The target was a DUF6907 domain-containing protein from Nocardioides.

Target sequence: MGSRHGQHDPAHAPTWLTAPCPPWCTRSHREQDHPEDRRHQDDGTVVPVVLGRVEPGRLGYLAQAGEVVVQRIRDLPPGAPTWLVIAESERARTPLVLSEESAARLRSALPEPT

Starting binder sequence: HPLTPEEKREVVAARVSRLMEDLENAAGRETIARYISAQFDARIEALAEKYGAELVAEILREQ

All structures, and all judgments of whether binding rose, fell or held, were computed rather than measured.

## Candidate 1: R18T

For binding to the target, R18T was predicted to be detrimental. It exchanged a long, cationic side chain in the binder's first helix for a short, branched one. Neither the candidate nor its parent, the starting design, could be placed reliably on the target, so contacts offered no explanation.

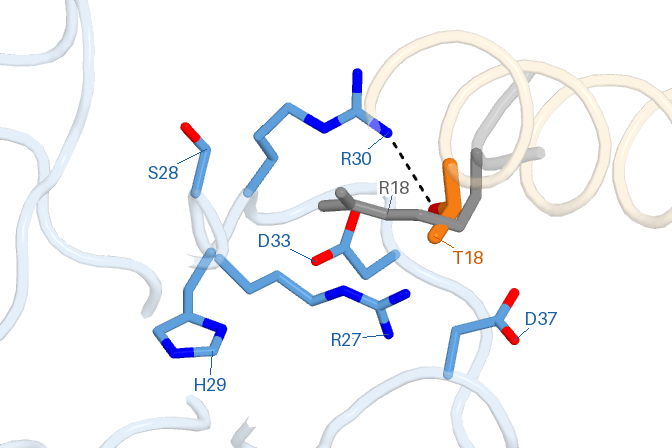
R18T, with the old side chain in gray, the new one in orange, and target residues including Arg27, Arg30, Asp33 and Asp37 in blue. Dashes in these pictures mark polar contacts in a single prediction; a bond that most other predictions lack is treated as absent in the text.

## Candidate 2: Y35M and A38S

Introduced into the parent, Y35M and A38S produced a loss in predicted binding. The second helix gave up an aromatic ring at one position and a helix-favoring alanine at the other. Either might have mattered, but no dependable model of the complex emerged.

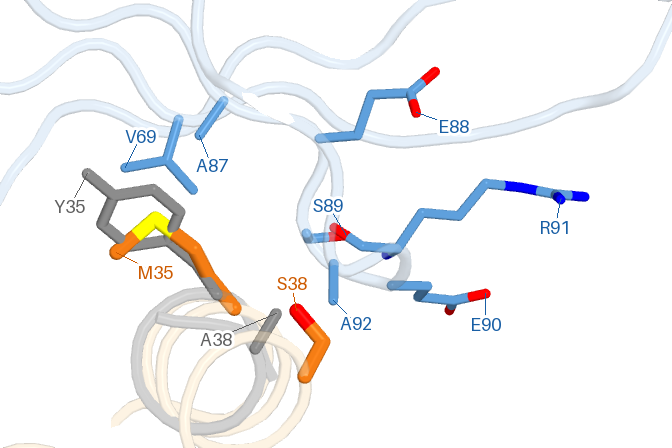
Y35M and A38S, shown with target Val69 and the stretch from Ala87 to Ala92.

## Candidate 3: E21H

E21H was assessed, and the computed verdict was a loss. An acidic group on the first helix became a largely neutral imidazole. Removing the charge may have been costly, although the binding geometry remained unresolved.

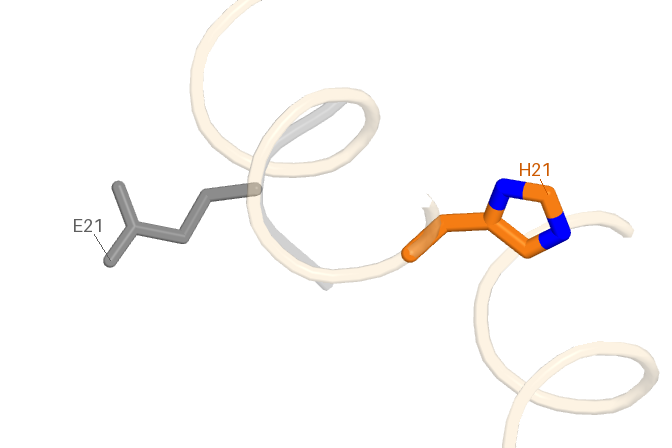
E21H, with the old binder laid onto the new pose and no target residue near enough to draw.

## Candidate 4: Y35W and E45K

Together, Y35W and E45K were detrimental to modelled binding. They enlarged an aromatic side chain and reversed a charge, both on the second helix. Their effects could not be separated or traced to particular contacts.

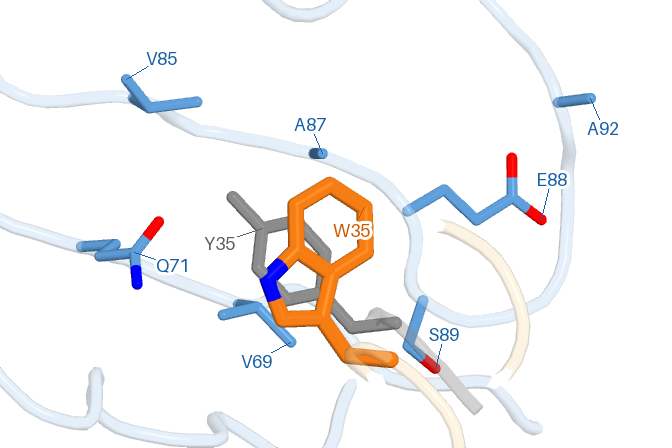
Y35W, shown with target residues including Val69, Gln71, Val85 and Ala87.

## Candidate 5: V11L and R29L

Placed in the parent, V11L and R29L lowered predicted binding. The former added bulk to the first helix, and the latter substituted a hydrocarbon for a positive charge in the following loop. The binder's placement was still too uncertain to suggest a cause.

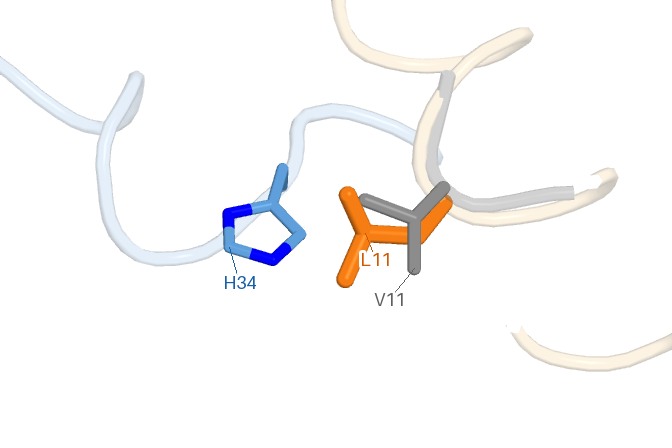
V11L, shown with target His34.

## Candidate 6: R18M

On evaluation, R18M gave a predicted loss, again without a settled pose. Methionine, unlike threonine, is long and well suited to a helix. That both fared worse suggested that the charged end of binder Arg18 mattered.

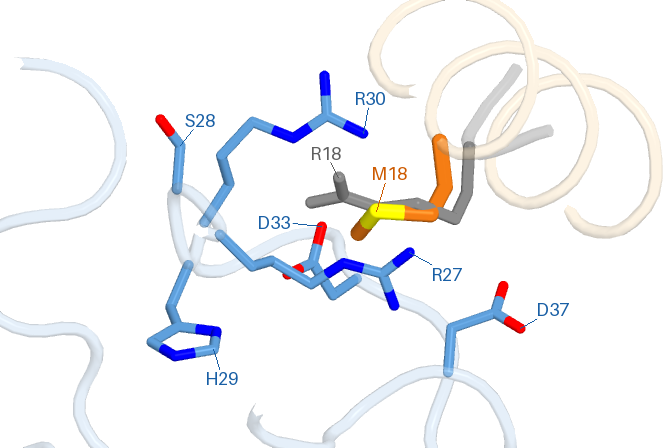
R18M, shown with target residues including Arg27, Ser28, Asp33 and Asp37.

## Candidate 7: D22G and A42D

The pairing of D22G with A42D was predicted to harm binding. It removed a carboxylate from the first helix and added one to the second. Glycine may have loosened its helix, but there were no trustworthy contacts to interpret. The starting design remained the parent.

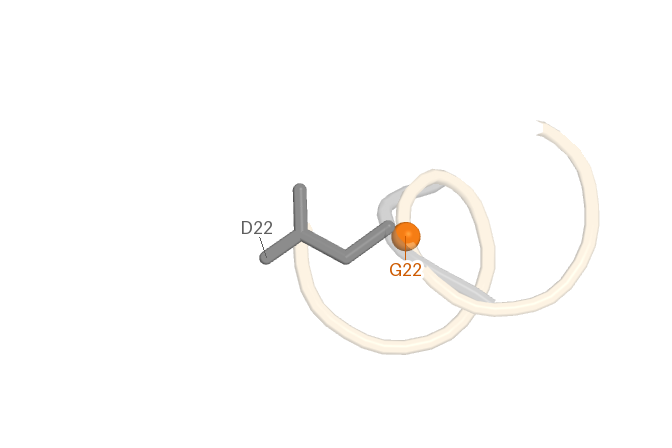
D22G, with the old binder superimposed on the new pose and no target residue within drawing range.

## Candidate 8: R34M and A42L

Introduced into the second helix, R34M and A42L produced a gain in predicted binding, and the complex took on a defined geometry. Binder Met34 lay against target Ser89 and Glu90, while binder Leu42 rested on target Arg93. The methylene groups of an arginine offer a surface that leucine can plausibly cover better than alanine. This comparison alone could not apportion the credit, and both replacements passed into the new parent.

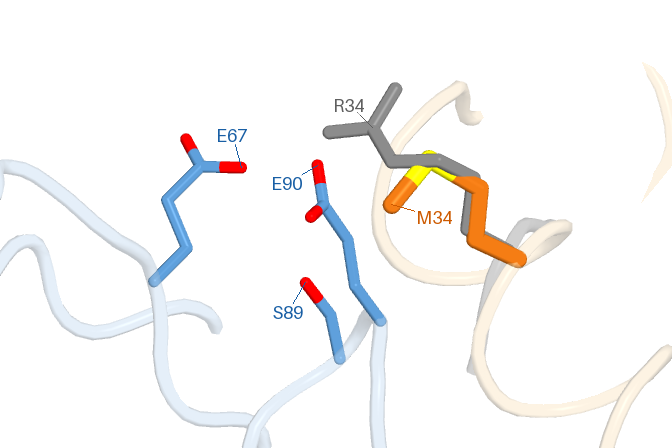
R34M, shown with target Glu67, Ser89 and Glu90.

## Candidate 9: D22W

For D22W, the computed verdict was a loss. In the parent, Asp22 on the first helix formed a salt bridge with target Arg27. With tryptophan there, the binder no longer had a reliable placement. Loss of the ion pair, the bulk of the indole, or both were likely responsible.

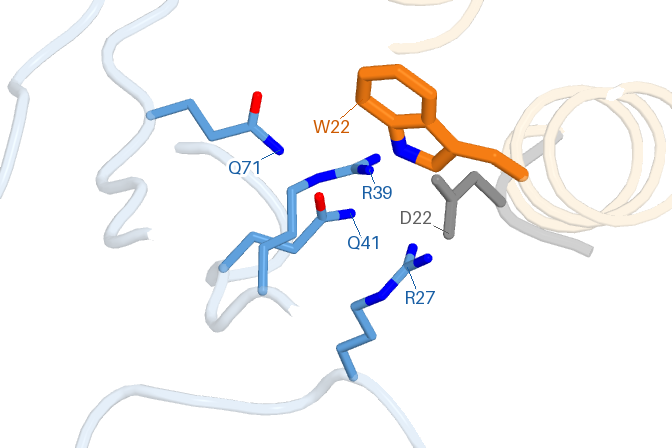
D22W, shown with target Arg27, Arg39, Gln41 and Gln71.

## Candidate 10: Y35M and S37V

For predicted binding, Y35M with S37V was roughly neutral. On the binder's second helix, Tyr35 had covered target Val69, Gln71, Ala87 and Ala92 and hydrogen-bonded to Gln71. Met35 instead contacted target Val69, Ala87 and Ser89, forming a backbone-to-backbone hydrogen bond with the serine. Binder position 37 had no persistent partner in either form.

Elsewhere, binder Arg15 gained contact with target Asp37, and binder Gln39 hydrogen-bonded to the backbone of target Arg93. These additions may have offset the missing ring. The parent was retained.

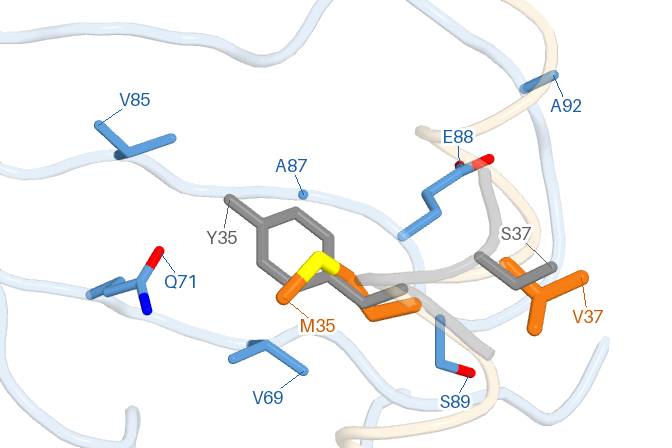
Y35M and S37V, shown with target residues including Val69, Gln71, Ala87 and Ser89.

## Candidate 11: M34R

Made in the parent, the reversion M34R produced a gain in modelled binding and was carried forward. The restored arginine traded methionine's packing against target Ser89 and Glu90 for a salt bridge with target Glu67, and neighboring binder Tyr35 now also reached target Val85. A positive charge appeared to suit this acidic surface better. Only A42L now distinguished the binder from the start, which assigned the earlier gain to the leucine.

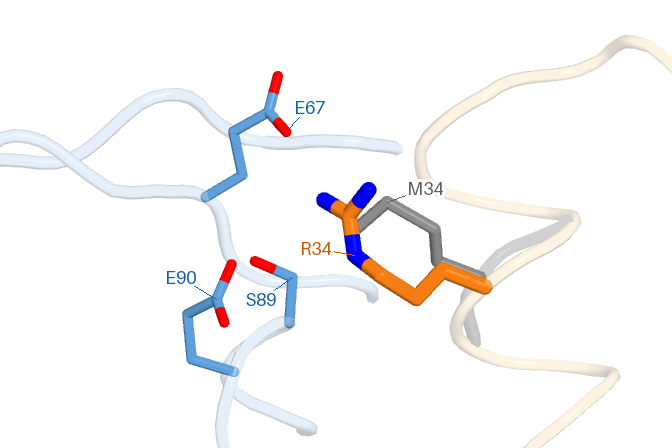
M34R, shown with target Glu67, Ser89 and Glu90.

## Candidate 12: I36M

I36M was assessed as a predicted gain and entered the parent. On the binder's second helix, Ile36 had only grazed target Gln71, and Met36 made similarly faint contact with target Gln41 and Gln71. These contacts hardly explained the result. An unbranched, flexible side chain may simply have fitted the helix or the interface rim more comfortably.

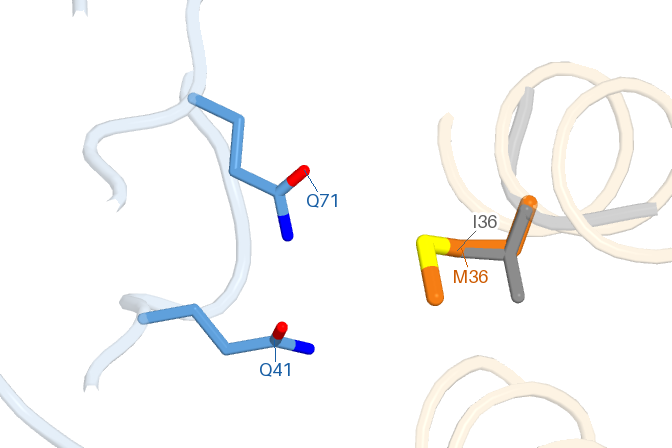
I36M, shown with target Gln41 and Gln71.

## Candidate 13: N25R and L60A

For binding to the target, N25R with L60A was predicted to be beneficial. Binder Asn25, late in the first helix, had made no lasting contact. The longer Arg25 lay along target Thr26 and Asp43, hydrogen-bonding to the threonine's backbone and forming a salt bridge with the aspartate. Position 60, in the binder's third helix, had no steady partner on the target before or after. The arginine was thus the likelier cause, though it was not tested alone, and both replacements were kept.

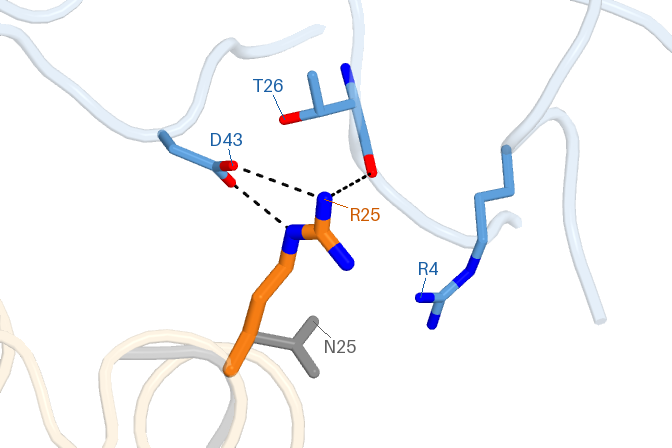
N25R, shown with target Arg4, Thr26 and Asp43.

## Candidate 14: M36F and Y51Q

Introduced together, M36F and Y51Q produced a large loss in predicted binding. Both second-helix positions had been marginal, with binder Met36 brushing target Gln41 and Gln71, and binder Tyr51 just reaching target His34. Yet the candidate could not be positioned with confidence. A rigid phenyl ring may have crowded the interface, or the tyrosine may have supported the binder's own fold.

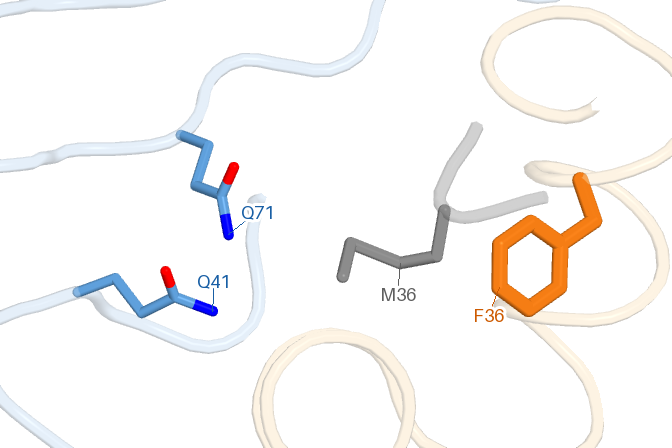
M36F, with the variant laid onto the earlier design's pose, shown with target Gln41 and Gln71.

## Candidate 15: R15L and Y35M

The computed verdict on R15L with Y35M was a large loss, and the pose became uncertain. On the binder's first helix, Arg15 had lain against target His34 and Glu36 and formed salt bridges with Glu36 and Asp37, which leucine could not reproduce. Binder Tyr35 had covered target Val69, Gln71, Val85 and Ala87, hydrogen-bonding to the glutamine. Because Y35M had been tolerated in candidate 10, suspicion fell mainly on R15L, although the different background left this unproven.

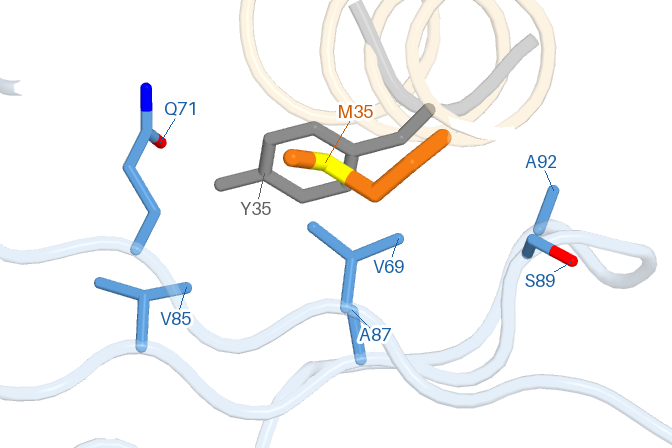
Y35M, shown with target residues including Val69, Gln71, Val85 and Ala87.

## Candidate 16: D22E

For predicted binding, D22E was strongly detrimental. On the binder's first helix, Glu22 preserved the aspartate's salt bridge with target Arg27 and added a hydrogen bond to target Gln41, so the contacts did not account for the loss. Since the glycine and tryptophan candidates had also fared worse, the site may have required both the charge and the short reach of aspartate.

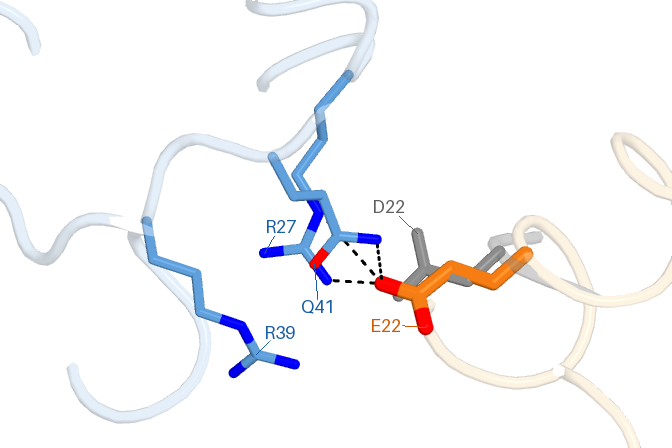
D22E, shown with target Arg27, Arg39 and Gln41.

## The resulting binder

The best design was candidate 13, which carried N25R, I36M, A42L and L60A. It was predicted to bind far better than the starting design, through a confidently modelled interface.

Final binder sequence: HPLTPEEKREVVAARVSRLMEDLERAAGRETIARYMSAQFDLRIEALAEKYGAELVAEIAREQ

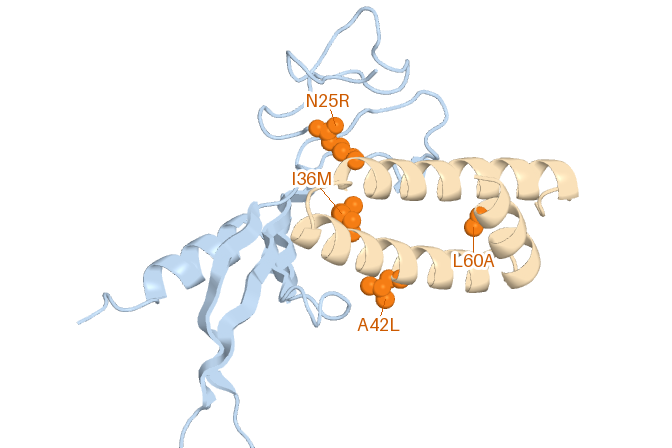
The whole final complex, with the target in pale blue, the binder in pale orange, and side chains that differ from the start as orange spheres.

Along the binder's first helix and the adjoining loop, the predictions favored complementary charges. Binder Arg15 paired with target Glu36 and Asp37, and binder Arg18 with target Asp33, despite lying near target Arg27 and Arg30. Those two arginines were met by binder Asp22 and Glu21, respectively, while binder Arg25 and Arg29 converged on target Asp43.

Along the second helix, they favored nonpolar packing bordered by polar contacts. Binder Thr31, Ile32 and Tyr35 covered the target's strands around Val46, Val69, Val85 and Ala87, with hydrogen bonds to target Glu67 and Gln71. Target Arg93 received both packing from binder Leu42 and a countercharge from binder Glu45, and binder Lys50 paired with target Glu36. Arginine at binder position 34 and methionine at 36 were also preferred, although neither was among the main final contacts.

The predictions argued against stripping charges from the first helix or altering binder Asp22, even to glutamate. More tentatively, because the evidence came from paired replacements, they disfavored tryptophan at binder position 35, phenylalanine at 36 and aspartate at 42.